A sheet of β-strands poses an awkward chemical problem for a binder: there are backbone groups to hydrogen-bond, nonpolar patches to cover, and acidic and basic side chains lying close together. The site here combines such strands with neighboring loops. It belongs to the flagellar protein FlhE from Salinicola, and the binder is a nanobody.

Target sequence: MSLALTLCATLGTSEAVAAAAGSWVGALPRQVVVASQRALSSDQVMPPAHLGQASVTRVSWRFDVEGPVQGLEAKLCQAELCVALDTTHGSTRRFAGRDAAQPLRFEFRLRPRSGTRAVISHGQIMVDFARGAPLTGGKKAK

Starting nanobody: DVQLVESGGGLVQPGGSLRLSCAASESSLGPNLVAWYRQGPGEQRELVAVIWVRGTIFYADSVKGRFTISRDNAKNMVYLLMSNLRPEDTAVYYCNRGSNTPWGQGTQVTVSS

Folding the sequences together gives this model.
Amino acid sequence: MSLALTLCATLGTSEAVAAAAGSWVGALPRQVVVASQRALSSDQVMPPAHLGQASVTRVSWRFDVEGPVQGLEAKLCQAELCVALDTTHGSTRRFAGRDAAQPLRFEFRLRPRSGTRAVISHGQIMVDFARGAPLTGGKKAK
Amino acid sequence: DVQLVESGGGLVQPGGSLRLSCAASESSLGPNLVAWYRQGPGEQRELVAVIWVRGTIFYADSVKGRFTISRDNAKNMVYLLMSNLRPEDTAVYYCNRGSNTPWGQGTQVTVSS
């Protein structure tokens, strides 16, 4: 007497989530980029103090360019990870899982053939994050 | 390094409305963006709304459809019109040019039944 029950265990994808979503935004001052073989970093955009444990879900950027856009190379960076930008505004998930409490910056390079200088203005970086989510890209700070 | 000054907070009943104002202590708000954050009791600050100098706007999901941010360039003011207020909107509200810029004293909004 045995009732064979095929249990379709559909569960329980442990969706690890419990985290409230949030965002922070920083702004950058006007910056002149002189043509060079070397990239120029912007100032860092700093998160609010005491963000707590928060994992990046998406990063968005915006800036305006006065001068030659062709030959201007832009990257969005957090520590050693840089993501090339092919537009003056957009978003990326390339930082997903990293610590949202770390600063971000732009790096710019204007190739000498494209002009002598460009002006970057109205720079803005927004970080979307999940609070309390475990970090997937590095060690948890004590 | 110029902080912005918040005003317009107060006590309001659920379902009510309130308009907050954000002004520079000098003659100009500055060129880029203005952001509103809020911090409820025992909570961390959270971004509520952003207005970019060219008019692009962001709202947190928790306030979409209820809050309206606007900018008056002639007066160098940014406003946050809060409608259909709920008890969970109770917080100190701050405006600044982004989290990497100075924070003001904030303005208290209390929504109580």

Residues are numbered sequentially along each chain, without an antibody numbering scheme. All structures and outcomes are computed, and none has been confirmed by experiment.

At the start, the nanobody's CDR3 lies along target V25 and A27 and reaches the M46–P48 loop. CDR1 meets target A27 and H122–Q124, CDR2 meets R62, D64, H122 and M126, and framework residues touch S23–V25 and R131. Each variant changes the nanobody and is compared with the incumbent, the best design so far.

N32→Y changes a CDR1 asparagine that rests against target A27 and H122 and hydrogen-bonds to the G123 backbone. For binding to the target, the change is predicted to be detrimental, and the starting design stays. The variant cannot be placed with confidence, so its contacts are unknown. A large ring may be hard to accommodate so near the target backbone.

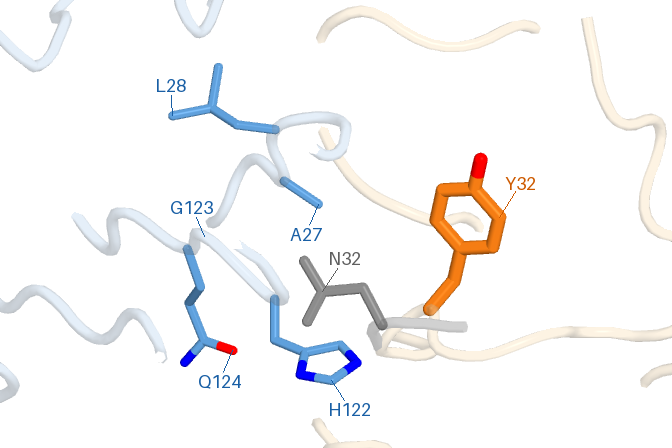
N32→Y, laid onto the earlier pose near target A27, L28 and H122–Q124, with the old side chain gray, the new one orange and target residues blue. The close-ups each come from a single predicted structure, whose polar contacts are dashed; only those that persist from model to model count as bonds in the text.

T56→S removes a methyl group from a CDR2 residue that only grazes target R62. The binding outlook is likely positive, and this variant becomes the incumbent. The serine makes no consistent contact. Elsewhere, binder R54 moves near the like-charged target R62, and binder S99 loses its backbone pairing with target V25 and its contact with P48. These shifts do not explain the gain.

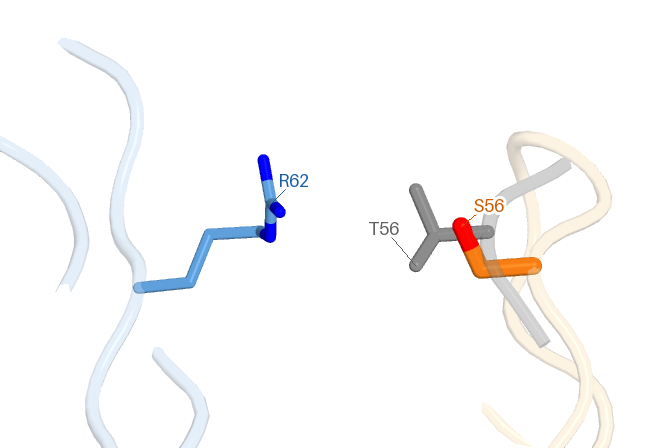
T56→S beside target R62.

P31→I + F58→I + N100→W touches three parts of the binder. The CDR1 proline's backbone hydrogen-bonds to target H122, the CDR2 phenylalanine lies on M126, and the CDR3 asparagine lies on M46. Predicted affinity goes down sharply, and the set is dropped. Binder I58 still reaches target M126, but I31 and W100 find no stable partner. The lost contacts may matter, though no single change can be blamed.

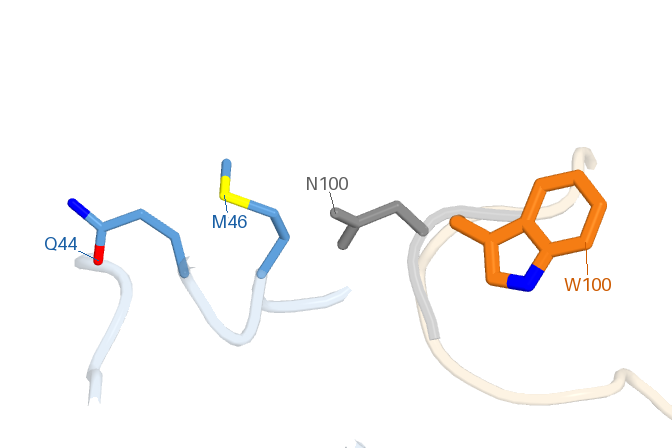
N100→W with target Q44 and M46.

G98→V adds a branched side chain in CDR3, where the glycine forms a backbone-to-backbone hydrogen bond with target A27. Relative to the incumbent, modelled binding deteriorates greatly. No reliable pose emerges. Glycine probably lets the two backbones approach more closely than valine can.

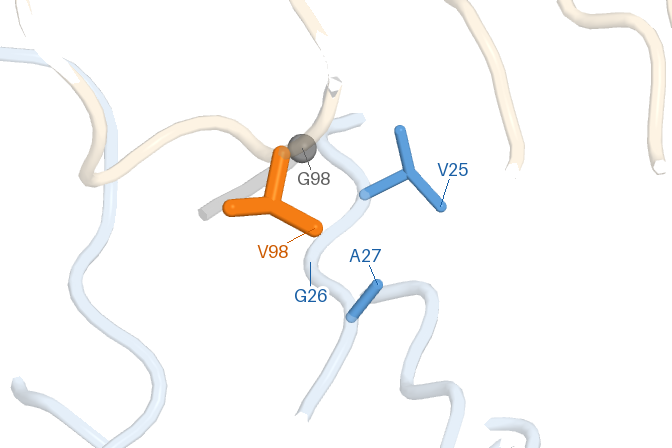
G98→V, superposed on the earlier pose beside target V25, G26 and A27.

P31→E replaces the CDR1 proline, whose backbone bonds to target H122, with a flexible acid. The change is predicted to be beneficial and joins S56 in the incumbent. The glutamate merely brushes target H122. Binder L33 gains contact with target Q124, binder V53 with H122, and binder S99 regains its backbone pairing with V25, while binder N32 lets go of A27 and G123. The benefit may come from the loops settling differently once the proline is gone.

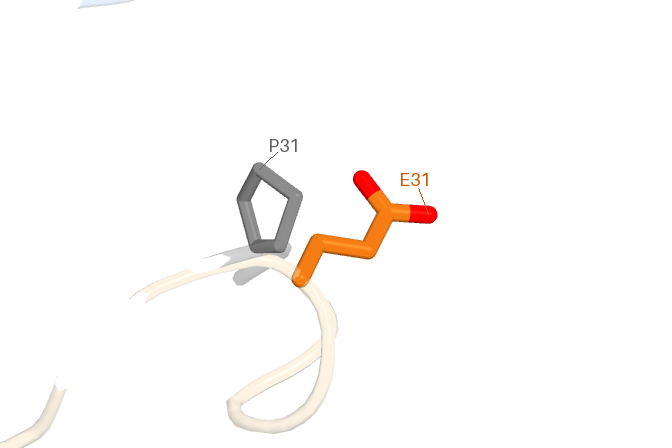
P31→E, with no target residue close enough to be drawn.

V53→T puts a hydroxyl in place of one methyl on a CDR2 valine that leans against target H122. The binding outlook is likely negative, so valine stays. Threonine keeps that contact and adds a hydrogen bond to target Q124. The bond perhaps fails to repay the cost of stripping water from the hydroxyl.

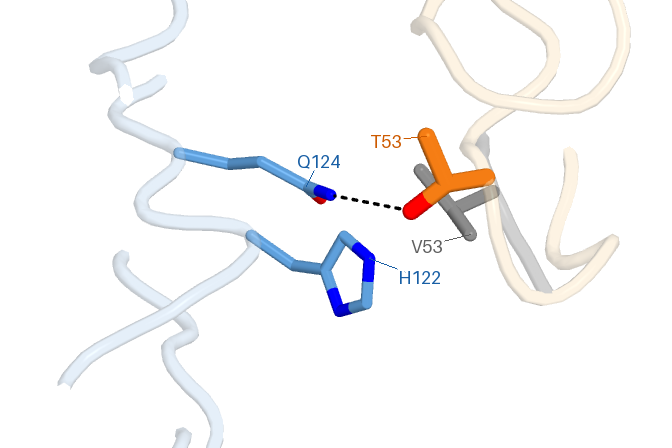
V53→T with target H122 and Q124.

S99→E alters a CDR3 serine that pairs with the target V25 backbone, hydrogen-bonds to the M46 backbone and rests on P48. Predicted affinity goes down, and the change is discarded. Glutamate loses all of these and only skims target A27, while binder N100 loses its bond to the A27 backbone. A long, charged side chain seems ill suited to this niche between strand and loop.

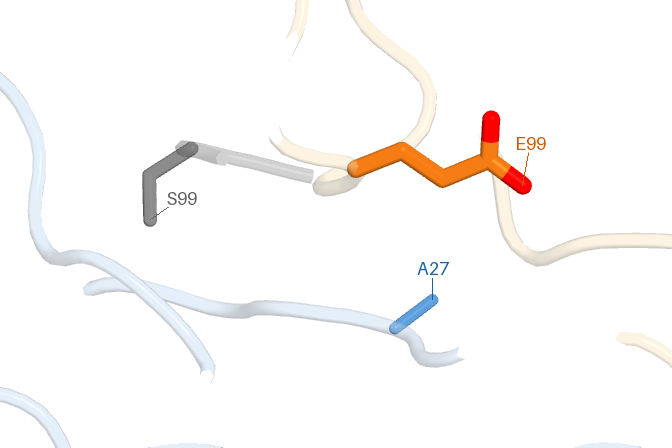
S99→E near target A27, with the old binder laid onto the new pose.

S56→D introduces a negative charge at a CDR2 position with no regular target contact. Against the incumbent, modelled binding persists about unchanged, and serine is retained. The aspartate does form a salt bridge with target R62. At the rim of an interface, such a pair may gain little over the same charges surrounded by water.

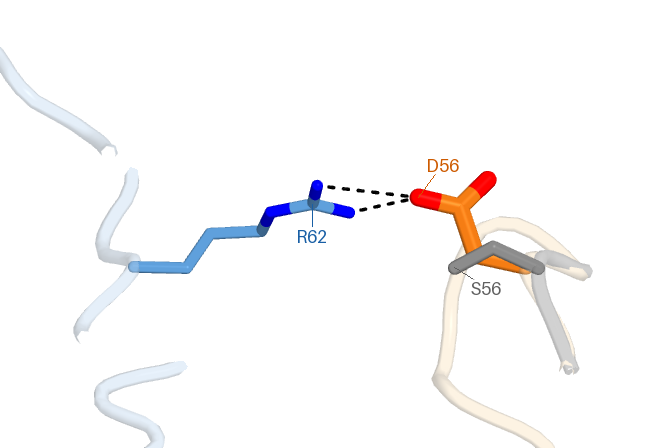
S56→D next to target R62.

V53→Y enlarges the CDR2 side chain that sits against target H122. For binding, the change is predicted to be roughly neutral, and it is not adopted. Tyrosine rests on the same histidine. Taken with the threonine result, this suggests that the position has room to spare and prefers to offer the histidine a nonpolar face.

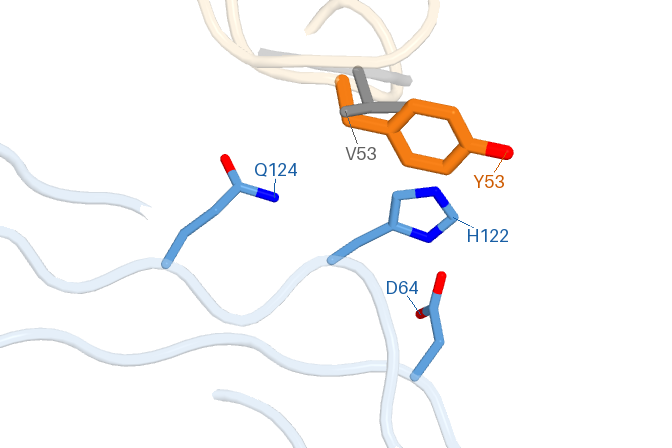
V53→Y among target D64, H122 and Q124.

L33→P changes a CDR1 leucine that covers target V25, A27 and Q124. The outlook for binding is likely negative, and leucine remains. Proline keeps A27 and Q124 but no longer reaches V25. The backbone of binder V53 gains a bond to target Q124, but binder S99 loses its V25 pairing and P48 contact, and binder N100 loses its A27 bond. Leucine's reach probably helps seat the adjacent CDR3.

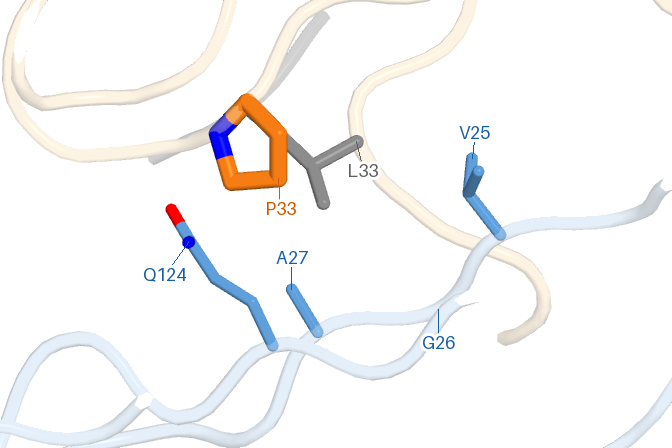
L33→P with target V25–A27 and Q124.

N32→I revisits the CDR1 asparagine, which by now has no lasting contact with the target. Predicted affinity stays about the same, and the incumbent stands. Isoleucine finds no partner either. Binder R54 moves away from target R62 and binder N100 loses its bond to target A27, shifts that may offset each other. In this background, position 32 appears to contribute little.

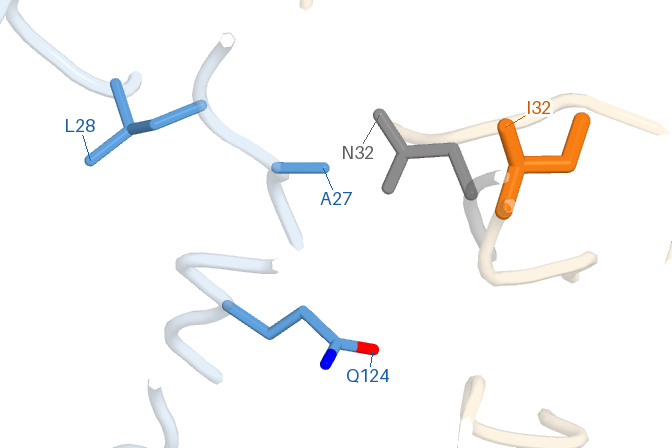
N32→I near target A27, L28 and Q124.

G98→L places a large aliphatic group on the CDR3 glycine, now only lightly touching target V25 and G26. Relative to the incumbent, computed binding deteriorates severely. As with valine, the complex has no trustworthy pose. Leucine branches farther from the backbone, so bulk itself is the likelier obstacle.

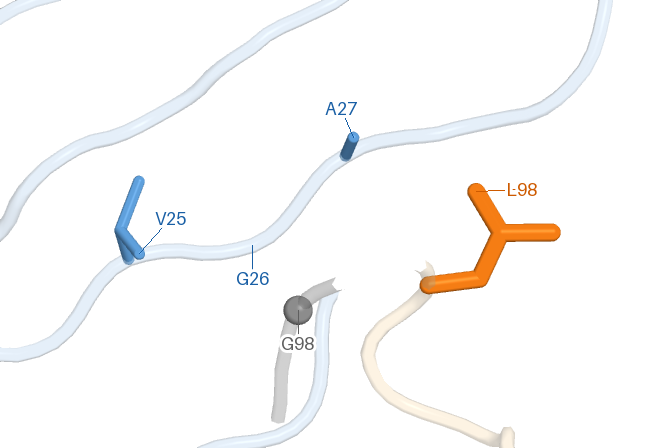
G98→L, overlaid on the earlier pose beside target V25, G26 and A27.

W52→N + I57→T + F58→R makes CDR2 more polar. The tryptophan lies on target Q124, the isoleucine has no steady partner, and the phenylalanine lies on target M126. The set is predicted to be beneficial, and all three changes enter the incumbent. Binder N52 only brushes target R62 and Q124, and T57 stays free. Binder R58 keeps the M126 contact and forms a salt bridge with target D128, despite the nearby positive charge of the target's own R58.

In the framework, Y37 gains contact with target P48, and Q44 gains the target H50 backbone and L51, while binder N100 leaves target M46. Arginine plausibly fits because its hydrocarbon stem can cover methionine while its tip reaches the acid, but the credit belongs to the set.

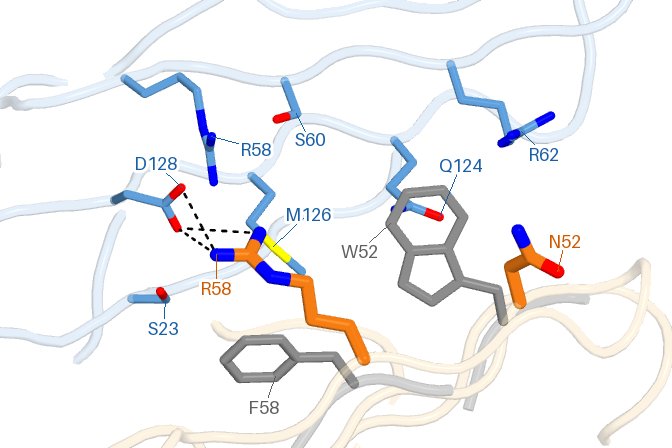
F58→R and W52→N with target S23, R58, S60, R62, Q124, M126 and D128.

N52→W + R54→S + S56→D reworks CDR2 again. The asparagine grazes target R62 and Q124, the arginine bridges to D64 while lying near R62, and the serine is unengaged. The binding outlook is likely negative, and none of the three is kept. Tryptophan spreads over target R62, Q124 and M126, and D56 pairs with R62, which S54 scarcely reaches. However, binder Y37, Q44 and L47 lose their packing against target P48, L51 and W24, respectively. The CDR2 contacts may come at the framework's expense.

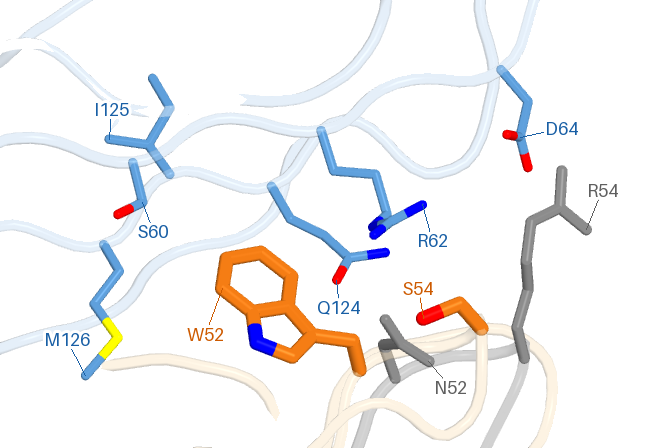
N52→W and R54→S with target S60, R62, D64 and Q124–M126.

N52→W + V53→T + N100→S spans CDR2 and CDR3. Binder N52 lightly touches target R62 and Q124, V53 rests on H122, and N100 bonds to the A27 backbone and lies against V45. Predicted affinity goes down, leaving the incumbent in place. Tryptophan covers target V25, Q124 and M126, threonine trades H122 for a bond to Q124, and serine only skims M46. The same three framework contacts disappear, which casts suspicion on the shared tryptophan, although V53→T was already unfavorable alone.

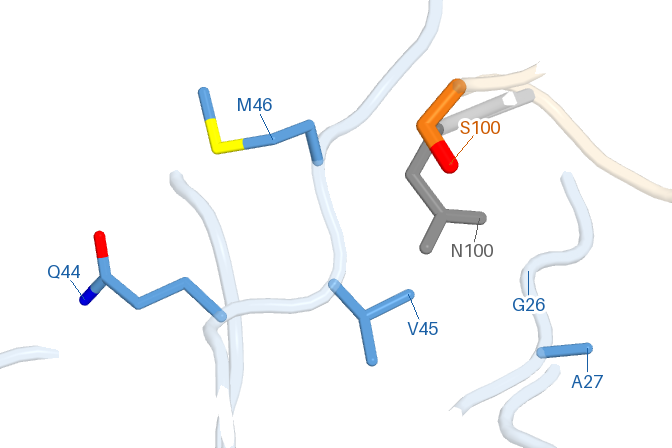
N100→S with target G26, A27 and Q44–M46.

E31→Y + R58→Y + R97→L removes a charge from each CDR. The glutamate grazes target H122, binder R58 engages target M126 and D128, and binder R97 grazes target A27. Compared with the incumbent, modelled binding deteriorates, and the set is rejected. Y31 has no stable contact, and L97 still only grazes A27. Y58 keeps M126 and hydrogen-bonds to target S23, but the salt bridge is gone. Binder G98 gains a backbone bond with target A27, while binder Y37 and Q44 lose target P48, H50 and L51. Losing the bridge and these framework contacts could account for the decline, though the three changes cannot be separated.

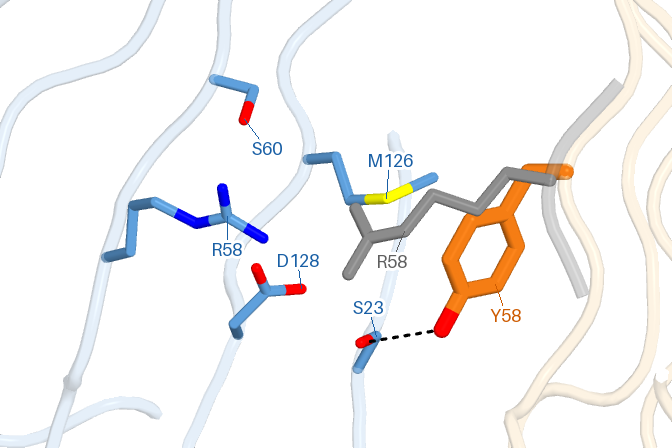
R58→Y with target S23, R58, S60, M126 and D128.

R54→S, on its own, shortens the CDR2 arginine that pairs with target D64 and sits near target R62. The change is predicted to be about neutral for binding, and arginine stays. Serine makes only glancing contact with R62. An attraction and a repulsion vanish together and may cancel. Since S56→D was also neutral in an earlier background, tryptophan looks the likeliest liability in N52→W + R54→S + S56→D.

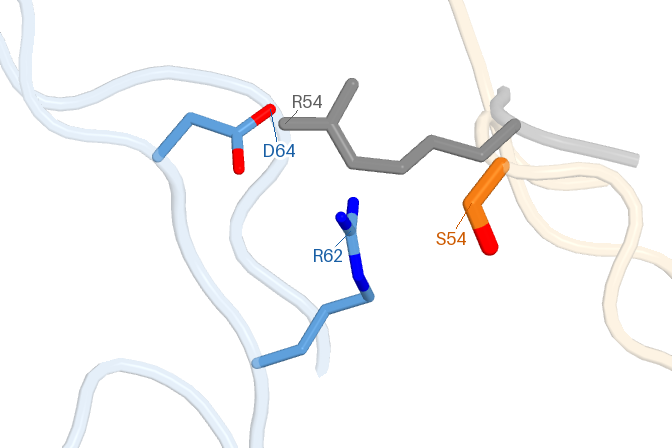
R54→S with target R62 and D64.

G98→V returns in the present background, where the CDR3 glycine lightly touches target V25, G26 and A27. The binding outlook is likely negative, by a wide margin, and glycine stays. Again no dependable pose is found, consistent with a lack of space that the changes in the other loops have not relieved.

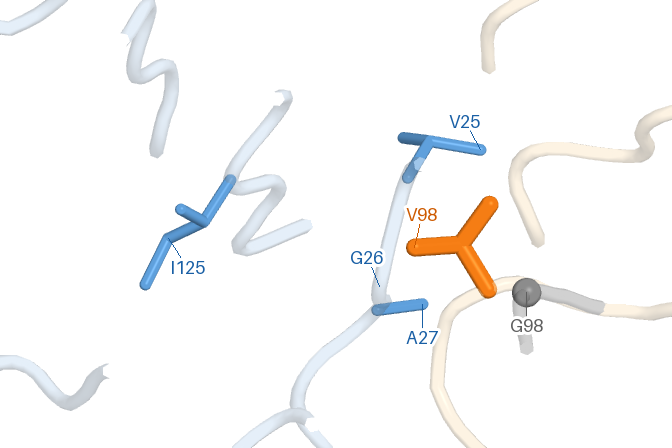
G98→V, set onto the earlier pose near target V25–A27 and I125.

The best design overall carries P31→E + W52→N + T56→S + I57→T + F58→R. Its predicted binding is far better than that of the start, and its interface is modelled with confidence.

Final nanobody: DVQLVESGGGLVQPGGSLRLSCAASESSLGENLVAWYRQGPGEQRELVAVINVRGSTRYADSVKGRFTISRDNAKNMVYLLMSNLRPEDTAVYYCNRGSNTPWGQGTQVTVSS

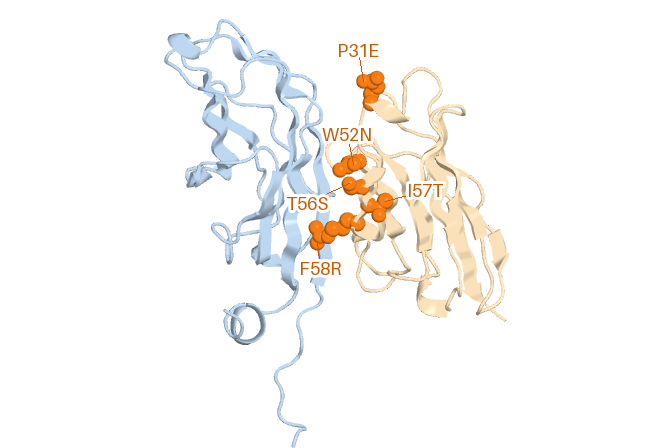
The whole final complex, with the target pale blue, the binder pale orange and the side chains that differ from the start as orange spheres.

For this target, the predictions favor a close approach of CDR3 to the V25–A27 strand. That means glycine at binder 98, a small hydrogen-bonding serine at 99, and leucine at 33 to cover target V25, A27 and Q124. Asparagine at binder 100 bonds to the same strand, though it was never changed alone. Framework Y37, Q44 and L47 extend the interface over target S23–V25, P48, H50, L51 and R131, and binder V50 covers target V25 and M126.

In CDR2, the predictions favor a nonpolar face at 53 against target H122 and, as a group, asparagine at 52, threonine at 57 and an arginine at 58 that spans target M126 and D128. Glutamate is preferred to proline at binder 31 and serine to threonine at 56, although neither grips the target. Salt bridges to target R62 or D64 bring little predicted benefit. The changes to avoid are bulk at binder 98, glutamate at 99, proline at 33, threonine at 53, tyrosine at 32 and, less certainly, tryptophan at 52 alongside the new arginine.